User: The target is a DnaA N-terminal domain-containing protein from Anoxybacillus, and the binder is a nanobody. How does the starting design sit on it?

Target: MYWEEVKKILAEELSLRSFERWVHSTTAVIDHDWIVVKCVDEQQRNALQTKYGSLMIDAVQTVFGSSMTVVLAIDEEYERLAKRYAPMSLREYVLALEQRMQQLEERVQRCEQLIDQLQEPNIVH

Starting nanobody: QVQLVESGGGSVQAGGSLRLSCAASGYIYSIKSMAWFRQAPGKGDERVAVIFSRRGSTNYADSVKGRFTISQDNAKNTVYLQMNSLKPEDTALYYCASRARGQSLNQYSNWGQGTQVTVSS

The two are predicted to dock like this:
């Protein structure tokens, strides 16, 4: 959805030939402040990273209104990154935060005495 | 070298509509995109809508999406902002800007003086 909006802006700035060659076939997943763009080959990834990199980042900022981290990937690299940054369900997000809080509590316990309030997570279950 | 003149501002009750106009003159062939910005008292500038000259693609701030529509009339070198379902928080000085060839997508070289929009509850 938002990546198609970015592509519309790129189509405004690029020649039809350049758009069709370097941009048209791309897709992306968006996770919080990260965008993982699927490129079909190394030539496309390199062109988007170098020649069109600043234009692409500006178009992303136009659509999102804020800074985003854009990662260009192909094939299996894309699949690994897409799984890592894909949106989580609320339950998965809460579980991940609970695990992080437990890790922090263990670190605090090594340095300081345990505080009872740290046993209550900040997140509604 | 590009002059921008806004019109159409005024006062309206919440839920009402207004249409702003931005007429461009001068070296208009350099214009790649035109945008509407607004500034409420004590707040920074917000770009509410942009329209690109070549294909007419548009983009909107989330705060106005679905309520505002930017459009252009190339015969008159004029860009419009149709504002519907207005809310008190839409009260601001609205002004247009143009981006020239060679400028980045977030860089605007010419600015209008602005037109006030006031929305009463």
């Amino acid at each position: 959805m938002y990546w198609e909006e970015v592509k519309k802006i790129l189509a405004e700035e690029l020649s039809l030939r350049s758009f069709e060659r370097w941009v048209h076939s791309t897709t992306a997943v968006i996770d919080h402040d990260w965008i993982v763009v699927k490129c079909v080959d190394e030539q496309q990834r390199n062109a988007l990273q170098t020649k069109y990199g600043s234009l692409m980042i500006d178009a992303v900022q136009t659509v999102f209104g804020s800074s985003m981290t854009v990662v260009l990937a192909i094939d299996e690299e894309y699949e690994r990154l897409a799984k890592r940054y894909a949106p989580m369900s609320l339950r998965e997000y809460v579980l991940a935060l609970e695990q992080r809080m437990q890790q922090l509590e263990e670190r605090v316990q090594r340095c300081e005495q345990l505080i009872d309030q740290l046993q209550e997570p900040n997140i509604v279950h | 070298q590009v002059q921008l003149v806004e019109s159409g501002g005024g006062s309206v009750q919440a839920g009402g509509s207004l249409r702003l106009s931005c007429a461009a003159s001068g070296y208009i062939y350099s214009i790649k995109s035109m945008a509407w910005f607004r500034q409420a008292p004590g707040k920074g500038d917000e770009r509410v809508a942009v329209i690109f000259s070549r294909r007419g693609s548009t983009n909107y701030a989330d705060s106005v999406k679905g309520r505002f529509t930017i459009s252009q009339d190339n015969a008159k070198n004029t860009v419009y902002l149709q504002m519907n379902s207005l809310k008190p928080e839409d009260t601001a000085l609205y002004y247009c800007a143009s981006r020239a060839r060679g400028q980045s997508l977030n860089q605007y070289s010419n600015w209008g003086q602005g037109t006030q929009v006031t929305v009463s509850s």

Model: It lies against a mostly helical patch. In CDR2, Phe52 rests on target Ile9 and Glu12, while Arg54, Arg55, Gly56 and Ser57 all hydrogen-bond to target Glu12. In CDR3, Arg99 forms a salt bridge with target Glu13, and Leu105 nestles among target Ile9, Glu13, Leu55, Asp58 and Ala59. Framework Arg47 meets target Thr62.

Numbering is sequential along each chain, with no antibody scheme. All structures and binding outcomes here are computed, not measured.

User: What's the likely effect of Asn59Asp + Ser104Gly?

Model: Likely a large loss in binding. Asn59 in CDR2 only grazes target Glu5, Thr62 and Val63, as Ser104 in CDR3 does target Asp58, yet the variant has no reliable pose. Aspartate might repel target Glu5, or glycine might loosen CDR3.

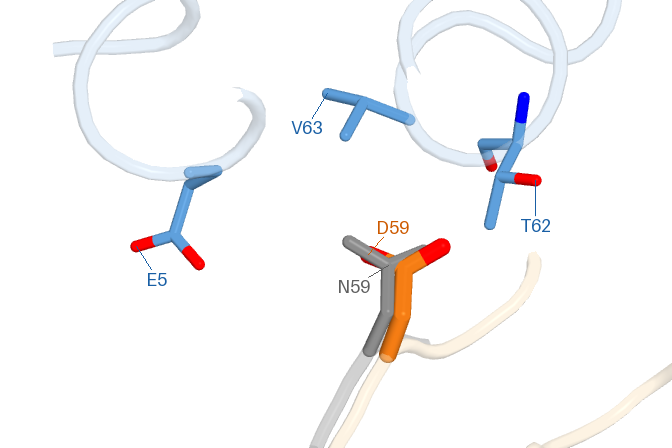
Asn59Asp near target Glu5, Thr62 and Val63, with the old side chain gray, the new one orange and target residues blue. Throughout, dashed lines are the polar contacts of just the one model drawn; the text counts only contacts that most of the models share.

User: Is binding lost with Arg55Val + Arg99Thr?

Model: Yes, predicted binding declines sharply, and no convincing complex emerges. Arg55 lies against target Ala11 and Glu12, and Arg99 pairs with target Glu13. Losing two positive charges beside these glutamates may be costly.

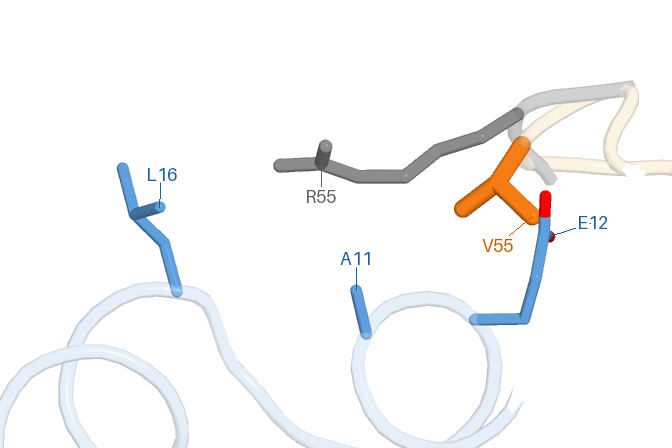
Arg55Val with target Ala11, Glu12 and Leu16.

User: Would Gly56His + Ser57Lys help or hurt the interaction with the target?

Model: Hurt, badly, in the prediction. Both original residues offer backbone hydrogen bonds to target Glu12, and serine adds one from its hydroxyl. Larger side chains may disrupt this snug arrangement, though the variant's placement is too uncertain to tell.

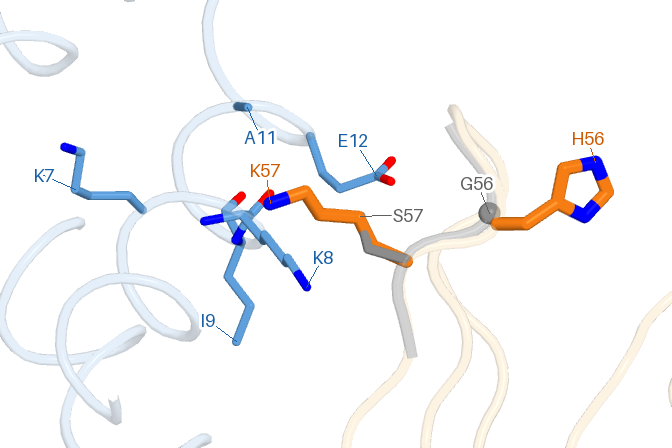
Gly56His + Ser57Lys with target Lys8, Ile9 and Glu12.

User: What's the likely effect of Phe52Ile?

Model: Likely a large loss, with no dependable pose. Isoleucine is still hydrophobic, but shorter and branched, so it probably cannot cover target Ile9 and Glu12 as the flat ring does.

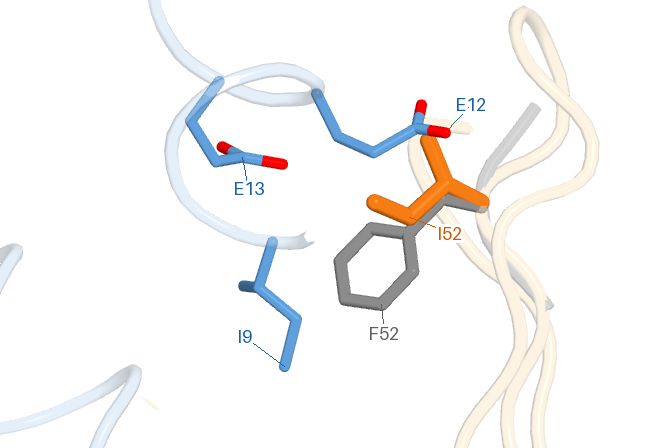
Phe52Ile with target Ile9, Glu12 and Glu13.

User: Is binding lost with Phe52Leu + Leu105Arg?

Model: Yes, predicted binding falls steeply, and the nanobody finds no clear position. The ring over target Ile9 is gone again, and a charge replaces the leucine beside target Leu55 and Ala59. Either could be responsible.

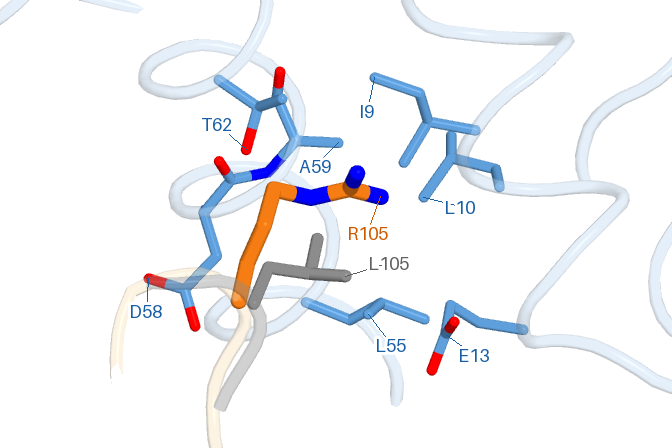
Leu105Arg with target Ile9, Glu13, Leu55, Asp58 and Ala59.

User: Would Leu105Gln alone help or hurt?

Model: Hurt, greatly, as modelled, leaving no trustworthy pose. Glutamine is near leucine in size but polar, which suggests that the patch formed by target Ile9, Leu55 and Ala59 needs a hydrophobic partner.

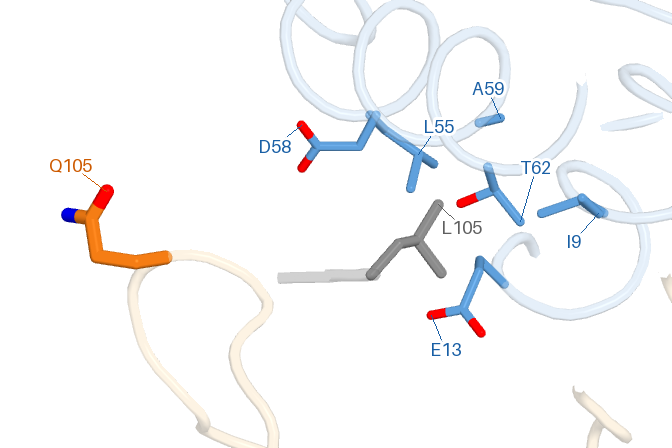
Leu105Gln with target Ile9, Leu55 and Ala59.

User: What's the likely effect of Ser53Thr?

Model: Likely no real change. This CDR2 serine only brushes target Glu12, and threonine makes no lasting contact, so little seems at stake. The starting design remains the parent sequence.

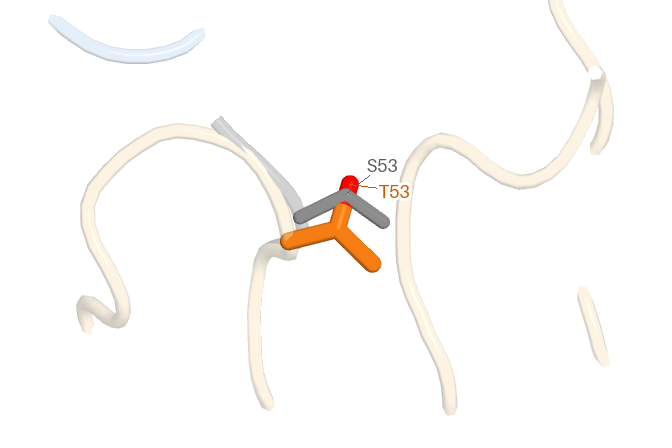
Ser53Thr, with no target residue close enough to draw.

User: Is binding lost with Val50Phe + Arg54Tyr?

Model: Yes, predicted binding drops heavily, with no credible pose. Val50 in CDR2 just skims target Thr62, while Arg54 hydrogen-bonds to the backbone of target Ala11, Glu12 and Leu14. Crowding from phenylalanine or loss of those bonds might explain it.

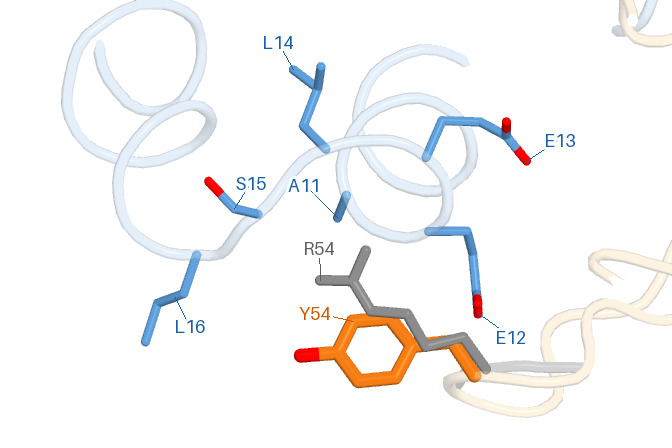
Arg54Tyr with target Ala11, Glu12 and Leu14.

User: Would Ser104Arg help or hurt?

Model: Help, according to the prediction. Where serine hardly reaches target Asp58, the long, positive arginine lies against it and forms a salt bridge, a plausible source of the gain. Binder Lys65 also pairs with target Glu5, and binder Asn106 hydrogen-bonds to the backbone of target Asp58. This becomes the parent sequence.

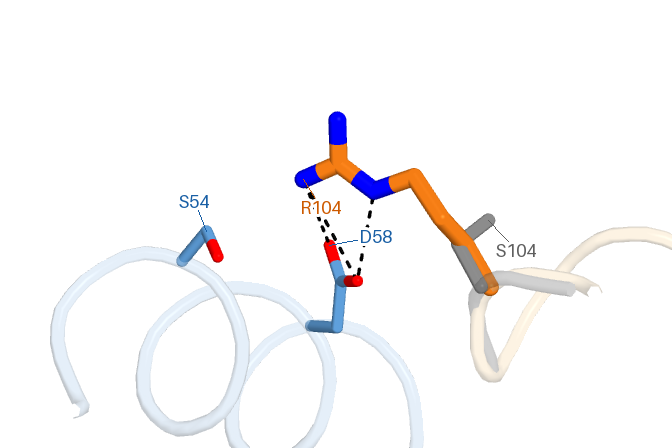
Ser104Arg with target Ser54 and Asp58.

User: What's the likely effect of Asn59Leu + Arg99Thr?

Model: Likely a loss. In the parent sequence, Asn59 hydrogen-bonds to target Glu5; leucine instead rests against target Glu5, Ile9 and Val63. Thr99 loses the salt bridge to target Glu13, and binder Lys65 loses its own to target Glu5. The added packing apparently fails to repay the missing polar contacts.

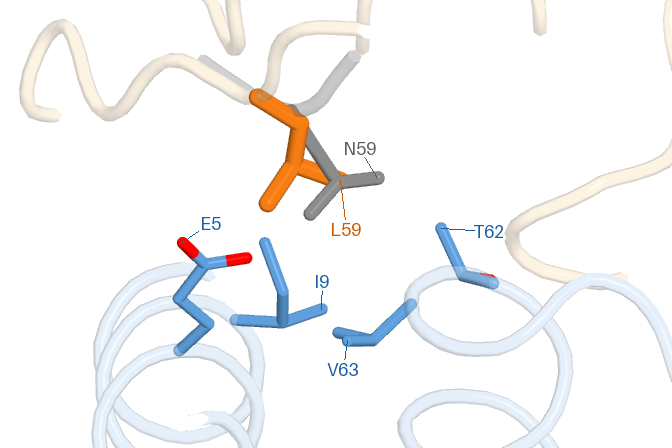
Asn59Leu with target Glu5, Ile9, Thr62 and Val63.

User: Is binding lost with Ser57Tyr + Arg99Trp?

Model: Yes, predicted binding declines severely, and no firm pose remains. Bulky rings replace a small hydrogen-bond donor at target Glu12 and the charge facing target Glu13. Crowding, lost charge pairing or both could matter.

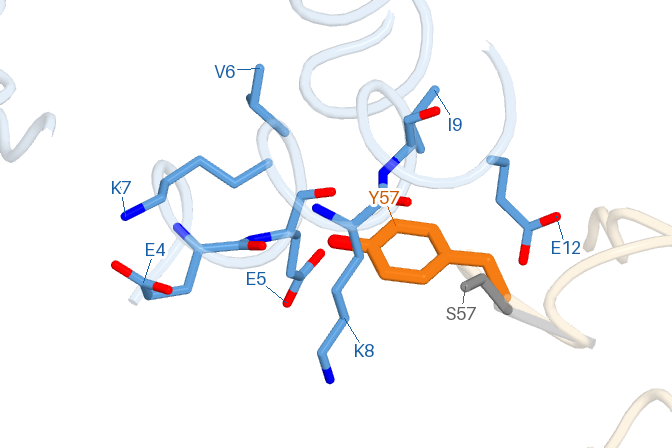
Ser57Tyr with target Glu5, Lys8, Ile9 and Glu12.

User: Would Phe52Val + Ser57Lys help or hurt?

Model: Hurt, by a wide predicted margin, with placement unresolved. Valine offers target Ile9 much less surface than the ring does. Lysine could in principle pair with target Glu12, but may be too long for serine's spot.

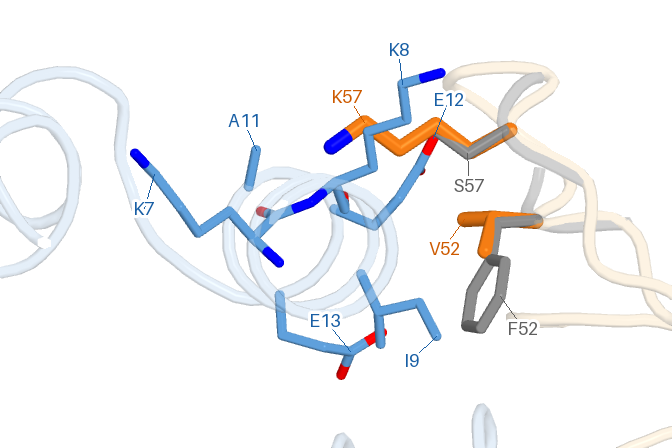
Phe52Val + Ser57Lys with target Lys8, Ile9 and Glu12.

User: What's the likely effect of Arg54Tyr alone?

Model: Likely no real change, so the parent sequence stays. Tyrosine gives up arginine's bonds to the target backbone, but still rests on target Glu12 and bonds to it through its own backbone. Binder Asn106 loses its bond to target Asp58. This casts suspicion on Val50Phe in the earlier pair, although that design also lacks Arg104.

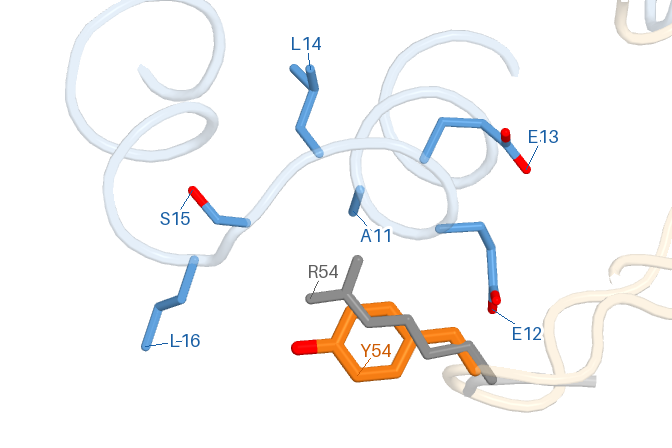
Arg54Tyr with target Ala11, Glu12 and Leu14.

User: Is binding lost with Arg55Met + Arg99Glu?

Model: Yes, predicted binding falls a long way, without a reliable pose. Methionine replaces the arginine on target Ala11 and Glu12, and Glu99 puts a negative charge opposite target Glu13. Repulsion is plausible, though neither replacement is isolated.

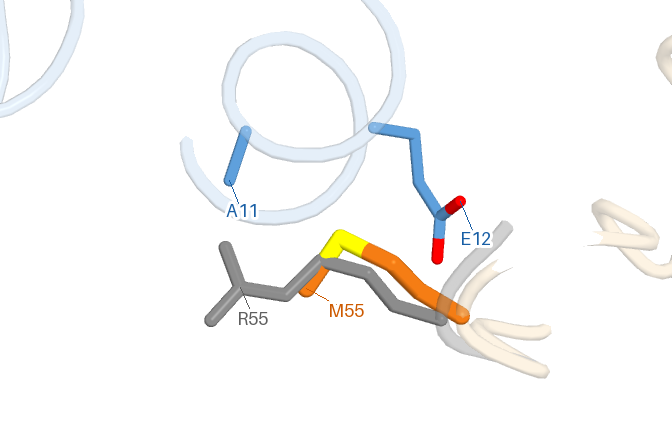
Arg55Met with target Ala11 and Glu12.

User: Would Arg104Glu help or hurt?

Model: Hurt, severely, in the prediction, and no clear complex forms. The salt-bridge partner of target Asp58 becomes a like charge. Since serine is tolerated here, repulsion probably adds to the cost of the lost bridge.

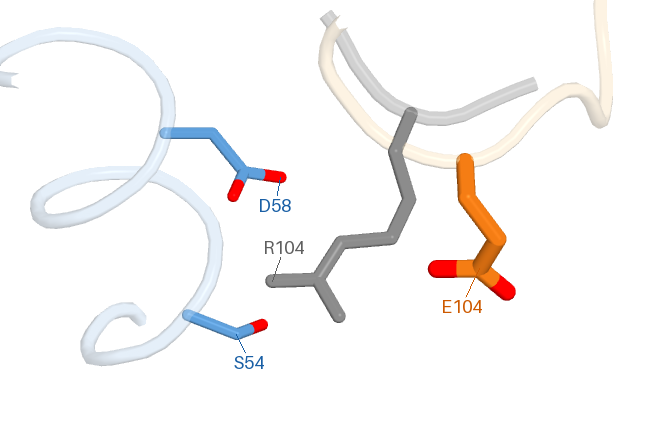
Arg104Glu with target Ser54 and Asp58.

User: What's the likely effect of Ser57Asn + Leu105Pro?

Model: Likely a large loss, with no settled pose. Asparagine may not reproduce serine's bond to target Glu12, while proline could bend CDR3 and leave target Leu55 and Ala59 uncovered.

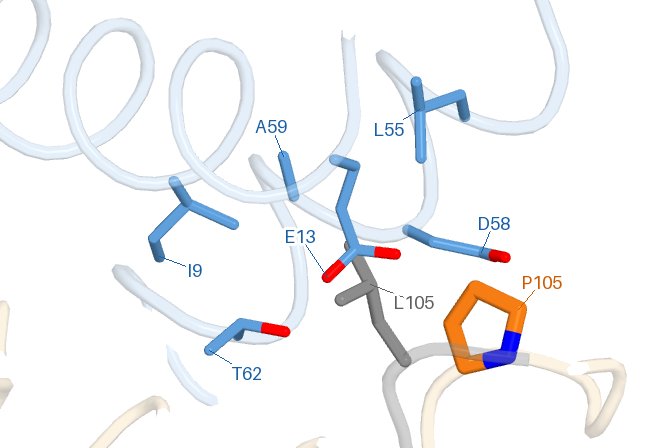
Leu105Pro with target Ile9, Leu55, Asp58 and Ala59.

User: Is binding lost with Arg55Trp + Ser57Thr?

Model: No, a gain is predicted. Tryptophan keeps arginine's packing and backbone bond at target Glu12 and adds a hydrogen bond to the backbone of target Ala11. Threonine preserves serine's bonds to target Glu12 and, with its extra methyl, also touches target Lys8. Either could drive the gain, which comes despite binder Lys65 leaving target Glu5 and binder Leu105 leaving target Ile9. This becomes the parent sequence.

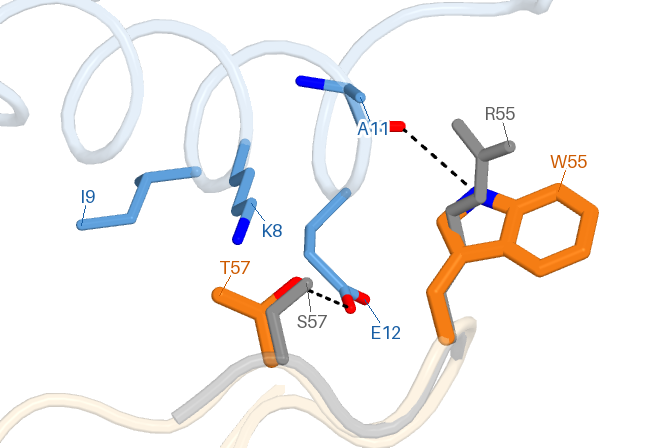
Arg55Trp + Ser57Thr with target Lys8, Ile9, Ala11 and Glu12.

User: Would Met34Ile + Ala100Arg help or hurt?

Model: Neither, really, as predicted. Position 34 in CDR1 and position 100 in CDR3 make no consistent target contact before or after. Binder Leu105 regains target Ile9, without evident benefit, and the parent sequence stays.

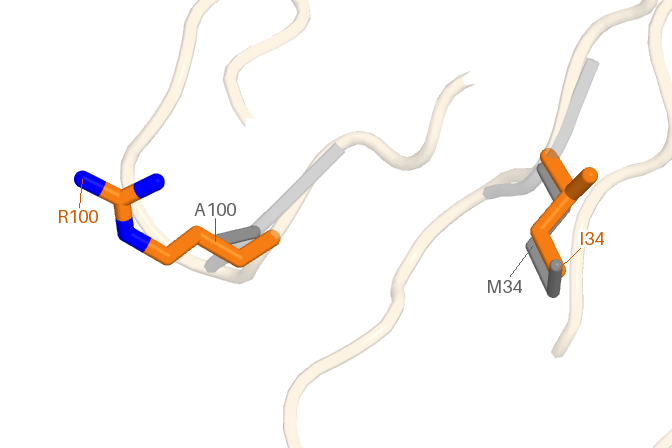
Met34Ile + Ala100Arg, with no target residue close enough to draw.

User: Which design comes out best?

Model: The one carrying Arg55Trp + Ser57Thr + Ser104Arg. Its predicted binding is far better than the starting design's, with moderate confidence in the interface.

Final nanobody: QVQLVESGGGSVQAGGSLRLSCAASGYIYSIKSMAWFRQAPGKGDERVAVIFSRWGTTNYADSVKGRFTISQDNAKNTVYLQMNSLKPEDTALYYCASRARGQRLNQYSNWGQGTQVTVSS

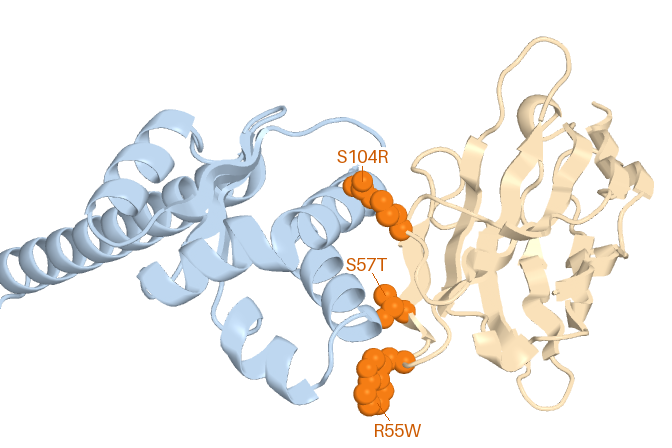
The whole final complex, with the target pale blue, the binder pale orange and the changed side chains as orange spheres.

User: What does this target want from a binder?

Model: The predictions favor a CDR2 that surrounds target Glu12 with hydrogen bonds, using Gly56 and a small hydroxyl side chain at 57, best as Thr57 together with Trp55. Binder position 54 accepts arginine or tyrosine. They also favor the ring of Phe52 over target Ile9, and hydrophobic Leu105 against target Leu55 and Ala59.

Positive charges suit the acidic surface: Arg104 for target Asp58 and probably Arg99 for target Glu13, though Arg99 is only ever replaced alongside another residue. Binder Arg47, Asn59 and Asn106 add hydrogen bonds around target Glu5, Gln61 and Thr62.

The predictions argue against an aliphatic residue at binder position 52, a polar one at 105 and an acid at 104. On weaker evidence from paired replacements, they also discourage bulk at 50, 56 or 57 and acids at 59 or 99.